Engineer: The starting design is an antibody Fv against a thioredoxin domain-containing protein from Pseudomonadota.

Target: MPEIVVSDLSQLETAINESPAVLAYFSGPNCNVCKVVKPKILELLKSQFPQMDLYYVDCDALPQAASQYGVLSIPAVALFFDRKETKRLVRTFSIGELEQAISRPYELLFTD

Starting design: VH: QVQLQQSGADLVRPGASVKLSCTASGFSISNHLMHWVKQRPEQGLEWIGRIIIALGSIKYAPKFQDKATLTADTSSNTAYLQLSSLTSEDTAVYYCGRNLFFLSWGQGTTLTVSS VL: DIVMTQSQKLMSTSVGDRVSITCKASQIVRTYLAWYQQKPGQSPKPLIYLATTRHTGVPDRFTGSGSGTDFTLTINNVQSDDLADYFCLQGYSDPATFGAGTKLELK

The two are predicted to dock like this:
Amino acid sequence: MPEIVVSDLSQLETAINESPAVLAYFSGPNCNVCKVVKPKILELLKSQFPQMDLYYVDCDALPQAASQYGVLSIPAVALFFDRKETKRLVRTFSIGELEQAISRPYELLFTD
Amino acid sequence: QVQLQQSGADLVRPGASVKLSCTASGFSISNHLMHWVKQRPEQGLEWIGRIIIALGSIKYAPKFQDKATLTADTSSNTAYLQLSSLTSEDTAVYYCGRNLFFLSWGQGTTLTVSS
Amino acid sequence: DIVMTQSQKLMSTSVGDRVSITCKASQIVRTYLAWYQQKPGQSPKPLIYLATTRHTGVPDRFTGSGSGTDFTLTINNVQSDDLADYFCLQGYSDPATFGAGTKLELK
Repeated sequence: MPEIVVSDLSQLETAINESPAVLAYFSGPNCNVCKVVKPKILELLKSQFPQMDLYYVDCDALPQAASQYGVLSIPAVALFFDRKETKRLVRTFSIGELEQAISRPYELLFTD
Repeated sequence: QVQLQQSGADLVRPGASVKLSCTASGFSISNHLMHWVKQRPEQGLEWIGRIIIALGSIKYAPKFQDKATLTADTSSNTAYLQLSSLTSEDTAVYYCGRNLFFLSWGQGTTLTVSS
Repeated sequence: DIVMTQSQKLMSTSVGDRVSITCKASQIVRTYLAWYQQKPGQSPKPLIYLATTRHTGVPDRFTGSGSGTDFTLTINNVQSDDLADYFCLQGYSDPATFGAGTKLELK
């Protein structure tokens, strides 16, 4: 369950099309809320959803991410299961909301 | 308990189509990922595709894109595999499975296409 | 497509031995790897999923290990009932792909 820092958007596109479960985290180096939220997301994935990858997108380094993925403000999380975006959470979301958004589609893919 | 009951063996002629069924008990197919695979002695197991009703997702392996059609009927809790334009290469045992890792398998359906 | 290679097609062993069956993926599949046992005339039986997790009812003598590209199924204290074909599956990238199998036979 690694954090993957996206170096170009083709890397994220490939991940979405290949991996069964992807969390795209849209952030920036000058976003203090984003810095607080990221370690909480990583701990959630490590403890409860170890099969999900986190793809970190620095929207300052990759400004085309905003137009390509419709990211209007940060932090934003986009969830992809079976190559499809299932949920998006923007700015003021709790870890509990994120957990709820992941749980059902994750169970469909990974639990017995 | 969880069971996947597949339709019985079938003998069909080349050029025909067939629709194989997989009826679930002990769970709802609307809440699970369902797969189909083909098994031949010389070629092993080949993934045909999957259907995830809850996500509105159907995916096919490229070699089966023009051969197979996956459908499901939630009212009968049954998944279907339709195979078209049958040839001798379609003679195989076909399995349905549940879960990304096939943690439940049907008993298999033997399809024979007489050439 | 990710090719799953099981380099040994046939392995001979004796009751009580330890056997290791390998599976190598042509690309990284993380831990999205499963192992199955299949006997003639039967459907595959799940043994291990997520590389290391034993499926319900599978004896402790079956263990899975590995991540990324290199995976191993180890059978400790082989029993006569373990005579079967063993397959790996990757479920990471579409299309899902299976190894060609390793037949385990007793000497």

How does it sit?

Analyst: The structures and binding effects here are inferred by computation, not observed. H: and L: mark the binder's heavy and light chains, each numbered sequentially; unprefixed residues are the target's. CDR-H2 covers the Asp82 loop and helical Leu108, while CDR-H3 reaches Pro20, Phe110 and Asp112. The light chain meets Pro20, Gln51, Asp53 and Arg83.

Engineer: What do H:L100F and L:R30I do to the strength of the complex?

Analyst: They are predicted to weaken it greatly. In the reference, our best design so far, H:Leu100 rests against Pro20 and Phe110, while L:Arg30 bonds to the Gln51 backbone and forms a salt bridge with Asp53. Isoleucine can do neither of arginine's jobs, which may matter, but this candidate has no reliable pose to inspect.

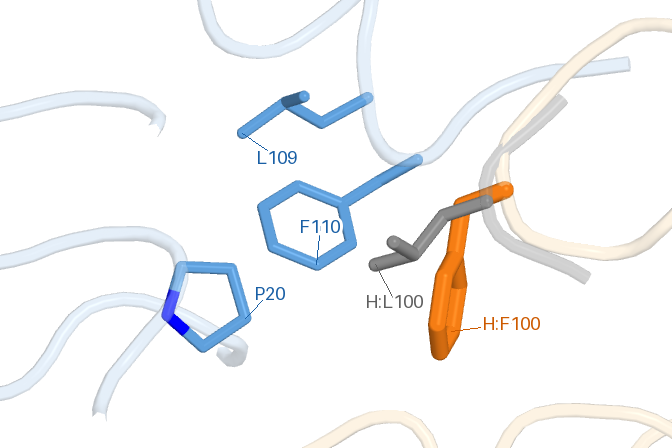
H:L100F is overlaid on the reference pose near Pro20, Leu109 and Phe110, with the old side chain gray, the new orange and target residues blue. Only one of the repeated predictions is pictured each time, with dashes for its possible hydrogen bonds; a bond that most other predictions lack is treated as absent in the text.

Engineer: With L:T31N and L:S93T, would the binder lose its grip?

Analyst: No, its predicted grip tightens greatly, making this the reference. L:Asn31 hydrogen-bonds to Gln51 as threonine did, position 93 still only grazes Glu18 and Arg83, and H:Lys59 leaves Arg83. These contacts don't explain the gain.

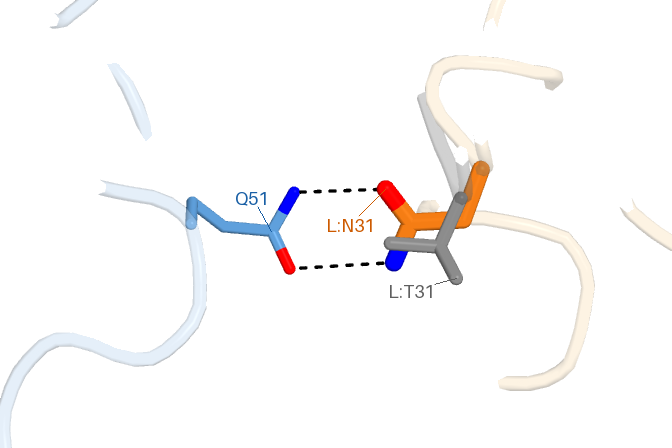
L:T31N is shown beside Gln51.

Engineer: How do H:N31Y and H:R98H change affinity?

Analyst: They probably lower it sharply, by the prediction. H:Tyr31 lies against Arg104 where asparagine made a hydrogen bond. Histidine, shorter and mostly neutral, loses H:Arg98's salt bridge to Asp112, and L:His55's bond there goes too. Leaving that carboxylate without these partners is a plausible cost.

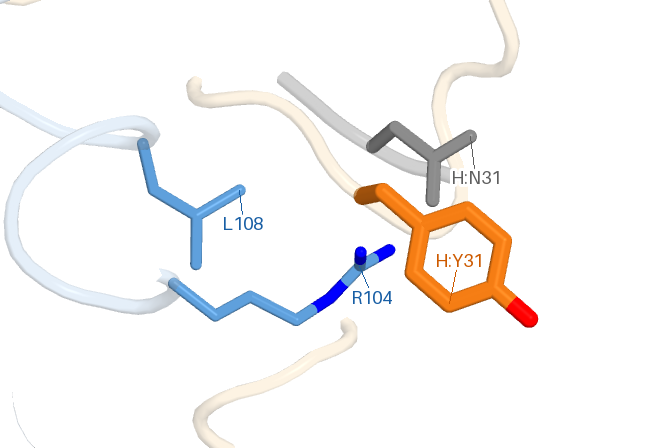
H:N31Y is shown with Arg104 and Leu108.

Engineer: Explain what H:S30I and L:T53K do to binding.

Analyst: They leave predicted binding about unchanged, so the reference stays. H:Ser30 only brushes Arg104, and isoleucine makes no lasting contact. Neither threonine nor lysine at L:53 engages the target.

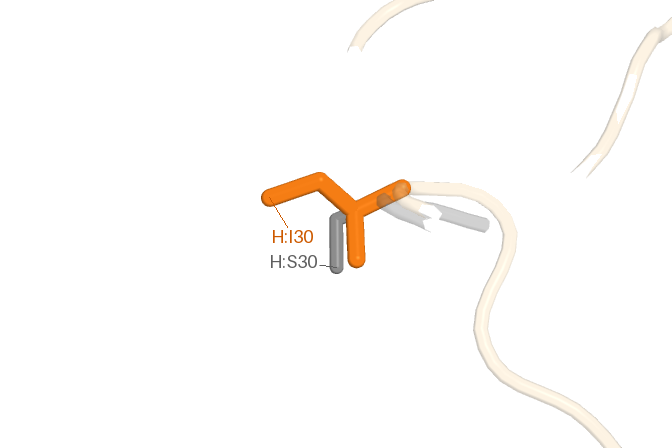
H:S30I is shown with no target residue close enough to draw.

Engineer: Estimate whether H:L33F, L:N31Y and L:Y92A improve, impair or maintain binding.

Analyst: They likely impair it severely, and no dependable pose emerges. In the reference, H:Leu33 skims Leu108 and Leu109, L:Asn31 bonds to Gln51, and L:Tyr92 covers Ser19 and Pro20. Removing that ring while adding bulk elsewhere may spoil the fit.

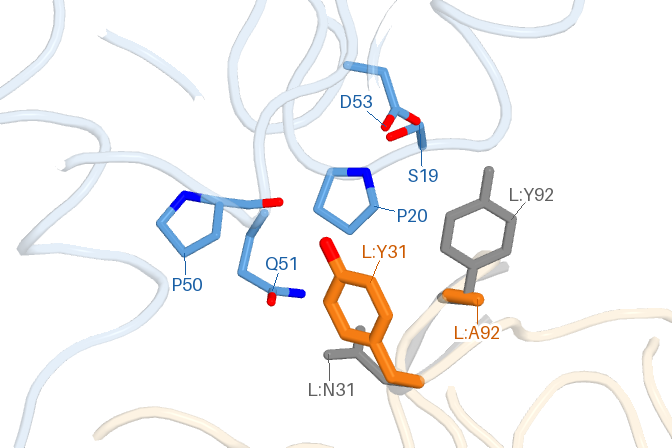
L:Y92A and L:N31Y are overlaid on the reference pose near Ser19, Pro20, Gln51 and Asp53.

Engineer: After H:S57T and L:R30K, does the binder attach better?

Analyst: Yes, it is predicted to, and this becomes the reference. H:Thr57 keeps serine's hydrogen bond to Asp82 and adds packing against Lys84, plausibly through its extra methyl. H:Leu55 gains a backbone hydrogen bond to Lys84. L:Lys30 preserves the positive charge and the bridge to Asp53.

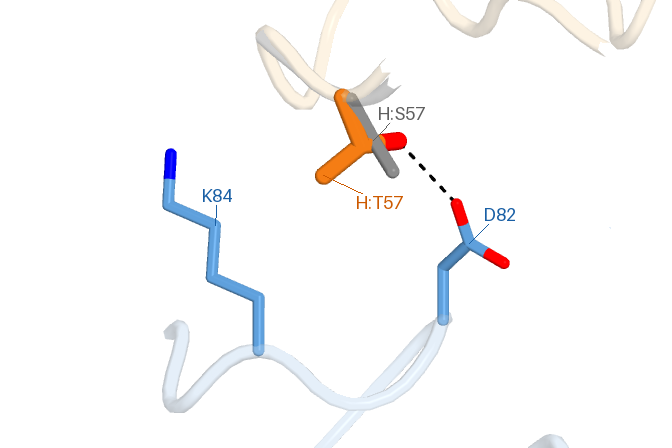
H:S57T is shown with Asp82 and Lys84.

Engineer: What do H:L103Y and L:Y92H do to the complex?

Analyst: They weaken it in the model, so neither is kept. H:Tyr103 retains leucine's contact with Asp112, adding Thr111 and a bond to the Phe110 backbone. But L:His92 loses tyrosine's packing on Ser19 and Pro20, and H:Ala54 leaves Leu108. Those losses may outweigh the additions.

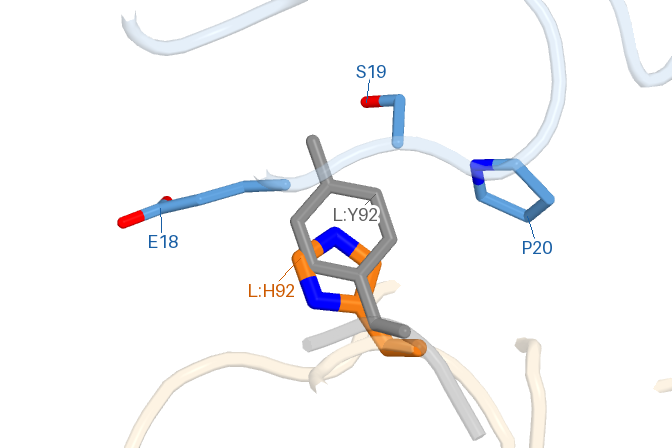
L:Y92H is shown with Glu18, Ser19 and Pro20.

Engineer: Would H:L33P, H:A54F and H:L100F loosen the grip?

Analyst: No, the computed grip tightens, giving a new reference. H:Pro33 settles against Leu109, which leucine only skimmed. H:Phe54 extends alanine's Leu108 contact to Pro105 and Leu109, and H:Phe100 spreads from Phe110 to Pro20 and Leu109. Covering this hydrophobic patch seems to outweigh losing H:Asn31's bond to Arg104. Phenylalanine evidently fits at H:100 here, which casts suspicion on L:R30I in the first candidate.

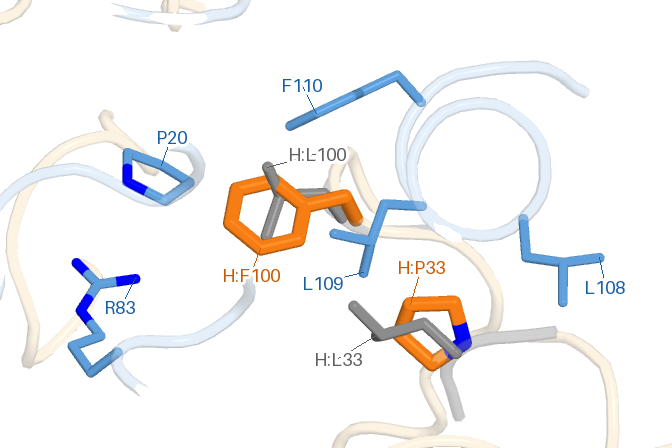
H:L100F and H:L33P are shown with Pro20, Leu108, Leu109 and Phe110.

Engineer: How do H:R50K, L:Y32N and L:G91A affect affinity?

Analyst: Predicted affinity falls steeply. H:Lys50 keeps arginine's bridge to Asp82, and position L:91 stays marginal to Pro20. L:Asn32 still bonds to Gln51 but gives up tyrosine's bond to its backbone and the ring's packing against Pro20, Gln51 and Phe110. That looks like the main cost, though H:Leu55's bond to Lys84 also disappears.

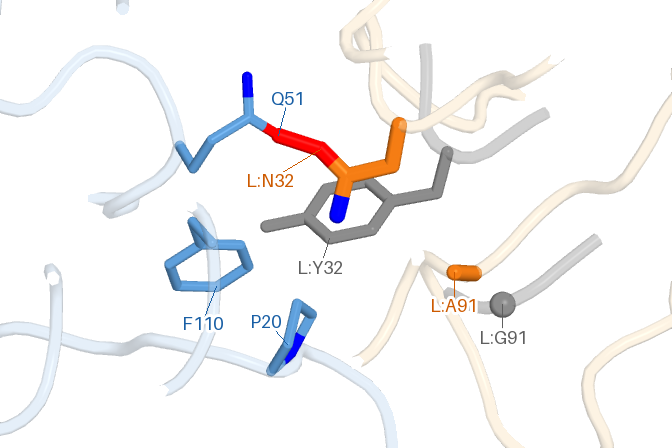
L:Y32N and L:G91A are shown with Pro20, Gln51 and Phe110.

Engineer: Explain the effect of H:R50Y, L:L50E and L:D94E.

Analyst: They greatly impair modelled binding. H:Tyr50 replaces the Asp82 salt bridge with a neutral hydrogen bond and packing. L:Glu50 lies against Gln51 as leucine did. L:Glu94 gains a bridge to Arg83 but, like aspartate, sits near Asp82. Removing a positive charge between those acids may be costly, despite new backbone bonds at Leu108 and Leu109.

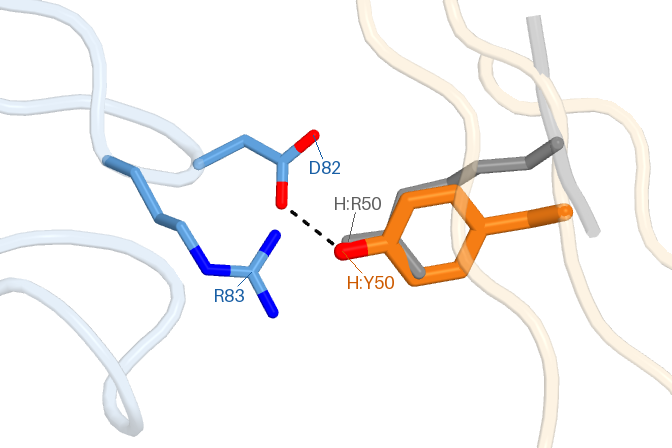
H:R50Y is shown with Asp82 and Arg83.

Engineer: What is your estimate for H:G56F, H:T57K and L:D94H?

Analyst: They likely impair binding heavily, with no trustworthy pose predicted. In the reference, H:Gly56 makes no stable contact, H:Thr57 fits against Asp82 and Lys84, and L:Asp94 lies near Asp82. Bulk replacing glycine could distort CDR-H2, and lysine could repel Lys84, but both ideas are conjecture.

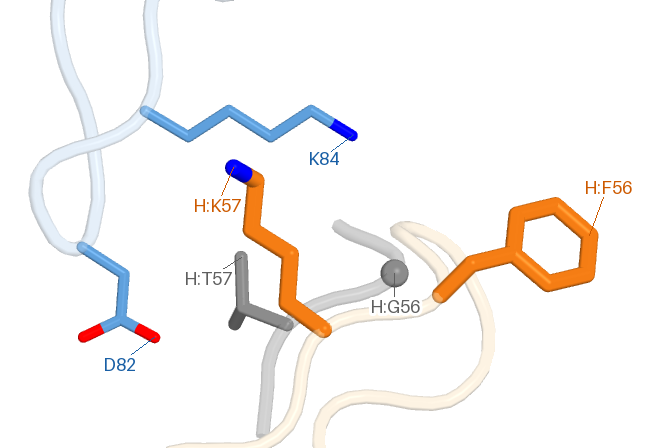
H:T57K and H:G56F are overlaid on the reference pose near Asp82 and Lys84.

Engineer: Does the binder attach better after H:I52L, H:F100V and L:Y32H?

Analyst: No, it is expected to attach far less well. H:Leu52 meets Asp82 as isoleucine did. H:Val100 merely grazes Leu109, losing phenylalanine's hold on Pro20 and Phe110. L:His32 keeps Phe110 and a Gln51 bond but also leaves Pro20. Smaller side chains apparently leave this patch poorly covered.

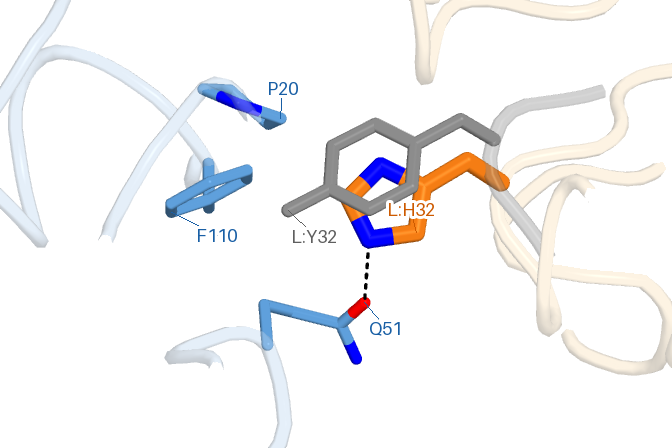
L:Y32H is shown with Pro20, Gln51 and Phe110.

Engineer: What do H:F102I and L:G91A do to the strength of the complex?

Analyst: They are predicted to strengthen it, and both join the reference. Position H:102 makes no lasting target contact either way, and L:Ala91, like glycine, only brushes Pro20. The contacts offer no explanation.

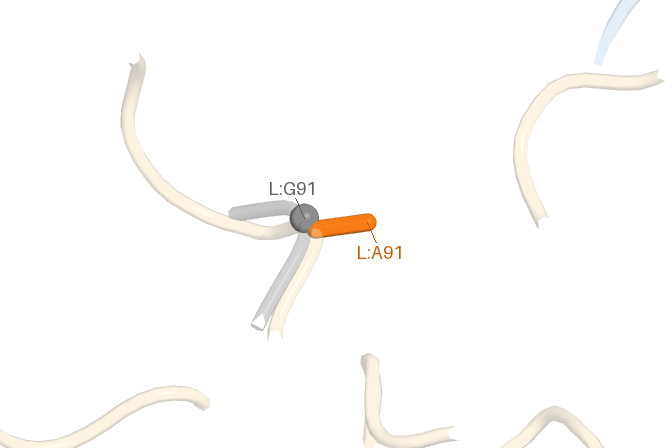
L:G91A is shown with no target residue close enough to draw.

Engineer: Would L:N31S and L:Y92F cost it grip?

Analyst: Yes, the predicted grip loosens greatly. Shorter L:Ser31 loses asparagine's bond to Gln51. L:Phe92 still covers Ser19 and Pro20 but lacks the hydroxyl that tyrosine offers Asp53 in this reference. Either lost bond could matter.

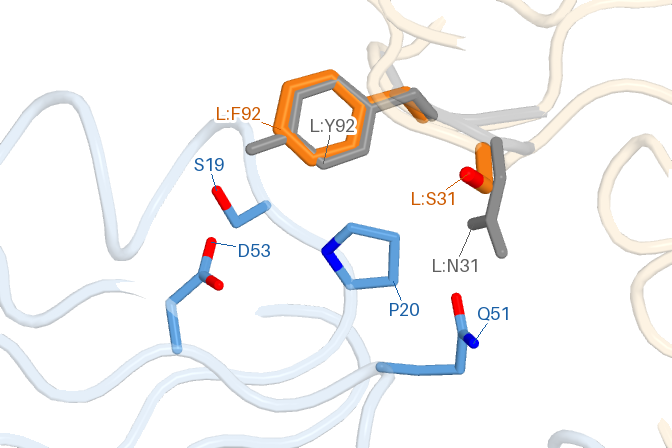
L:Y92F and L:N31S are shown with Ser19, Pro20, Gln51 and Asp53.

Engineer: How do H:L55M and H:R98L change affinity?

Analyst: They probably lower it sharply, by the prediction. H:Met55 keeps Phe81 and the Lys84 bond but trades Leu109 for Thr86, while H:Phe54 and H:Lys59 lose contacts. H:Leu98 cannot bridge to Asp112. Both replacements of that arginine accompany large losses, though neither comes alone.

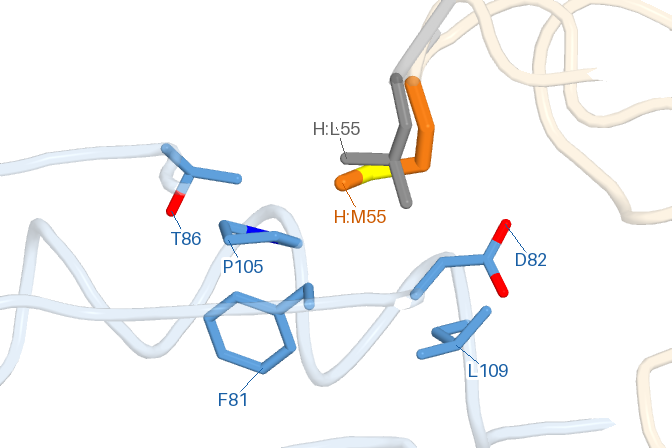
H:L55M is shown with Phe81, Thr86 and Leu109.

Engineer: Which design is best overall?

Analyst: The reference completed by H:F102I and L:G91A, which also carries H:L33P, H:A54F, H:S57T, H:L100F, L:R30K, L:T31N and L:S93T. It is predicted to bind far better than the start, with a confidently modelled interface.

Final design: VH: QVQLQQSGADLVRPGASVKLSCTASGFSISNHPMHWVKQRPEQGLEWIGRIIIFLGTIKYAPKFQDKATLTADTSSNTAYLQLSSLTSEDTAVYYCGRNFFILSWGQGTTLTVSS VL: DIVMTQSQKLMSTSVGDRVSITCKASQIVKNYLAWYQQKPGQSPKPLIYLATTRHTGVPDRFTGSGSGTDFTLTINNVQSDDLADYFCLQAYTDPATFGAGTKLELK

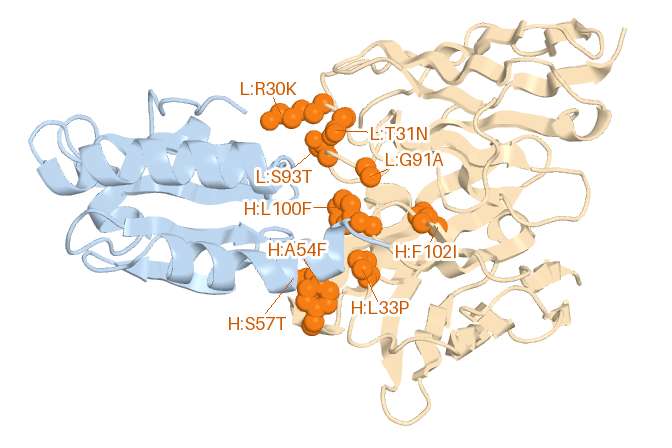
The final complex shows the target in pale blue, the binder in pale orange and side chains differing from the start as orange spheres.

Engineer: What does this target want from a binder?

Analyst: The predictions favor broad hydrophobic coverage of Pro20, Pro105, Leu108, Leu109 and Phe110, supplied by H:Phe54, H:Phe100 and L:Tyr32. They favor positive partners for its acids: H:Arg50 at Asp82, H:Arg98 at Asp112, and lysine or arginine at L:30 for Asp53. Hydrogen bonds complete the fit, from H:Thr57 to Asp82, L:Asn31 and L:Tyr32 to Gln51, and L:Tyr92 to Asp53.

They disfavor neutralizing those positive residues, shrinking the rings at H:100, L:32 or L:92, and possibly adding bulk at H:56 and H:57. Because the mutations come in groups, each single-position preference remains an inference.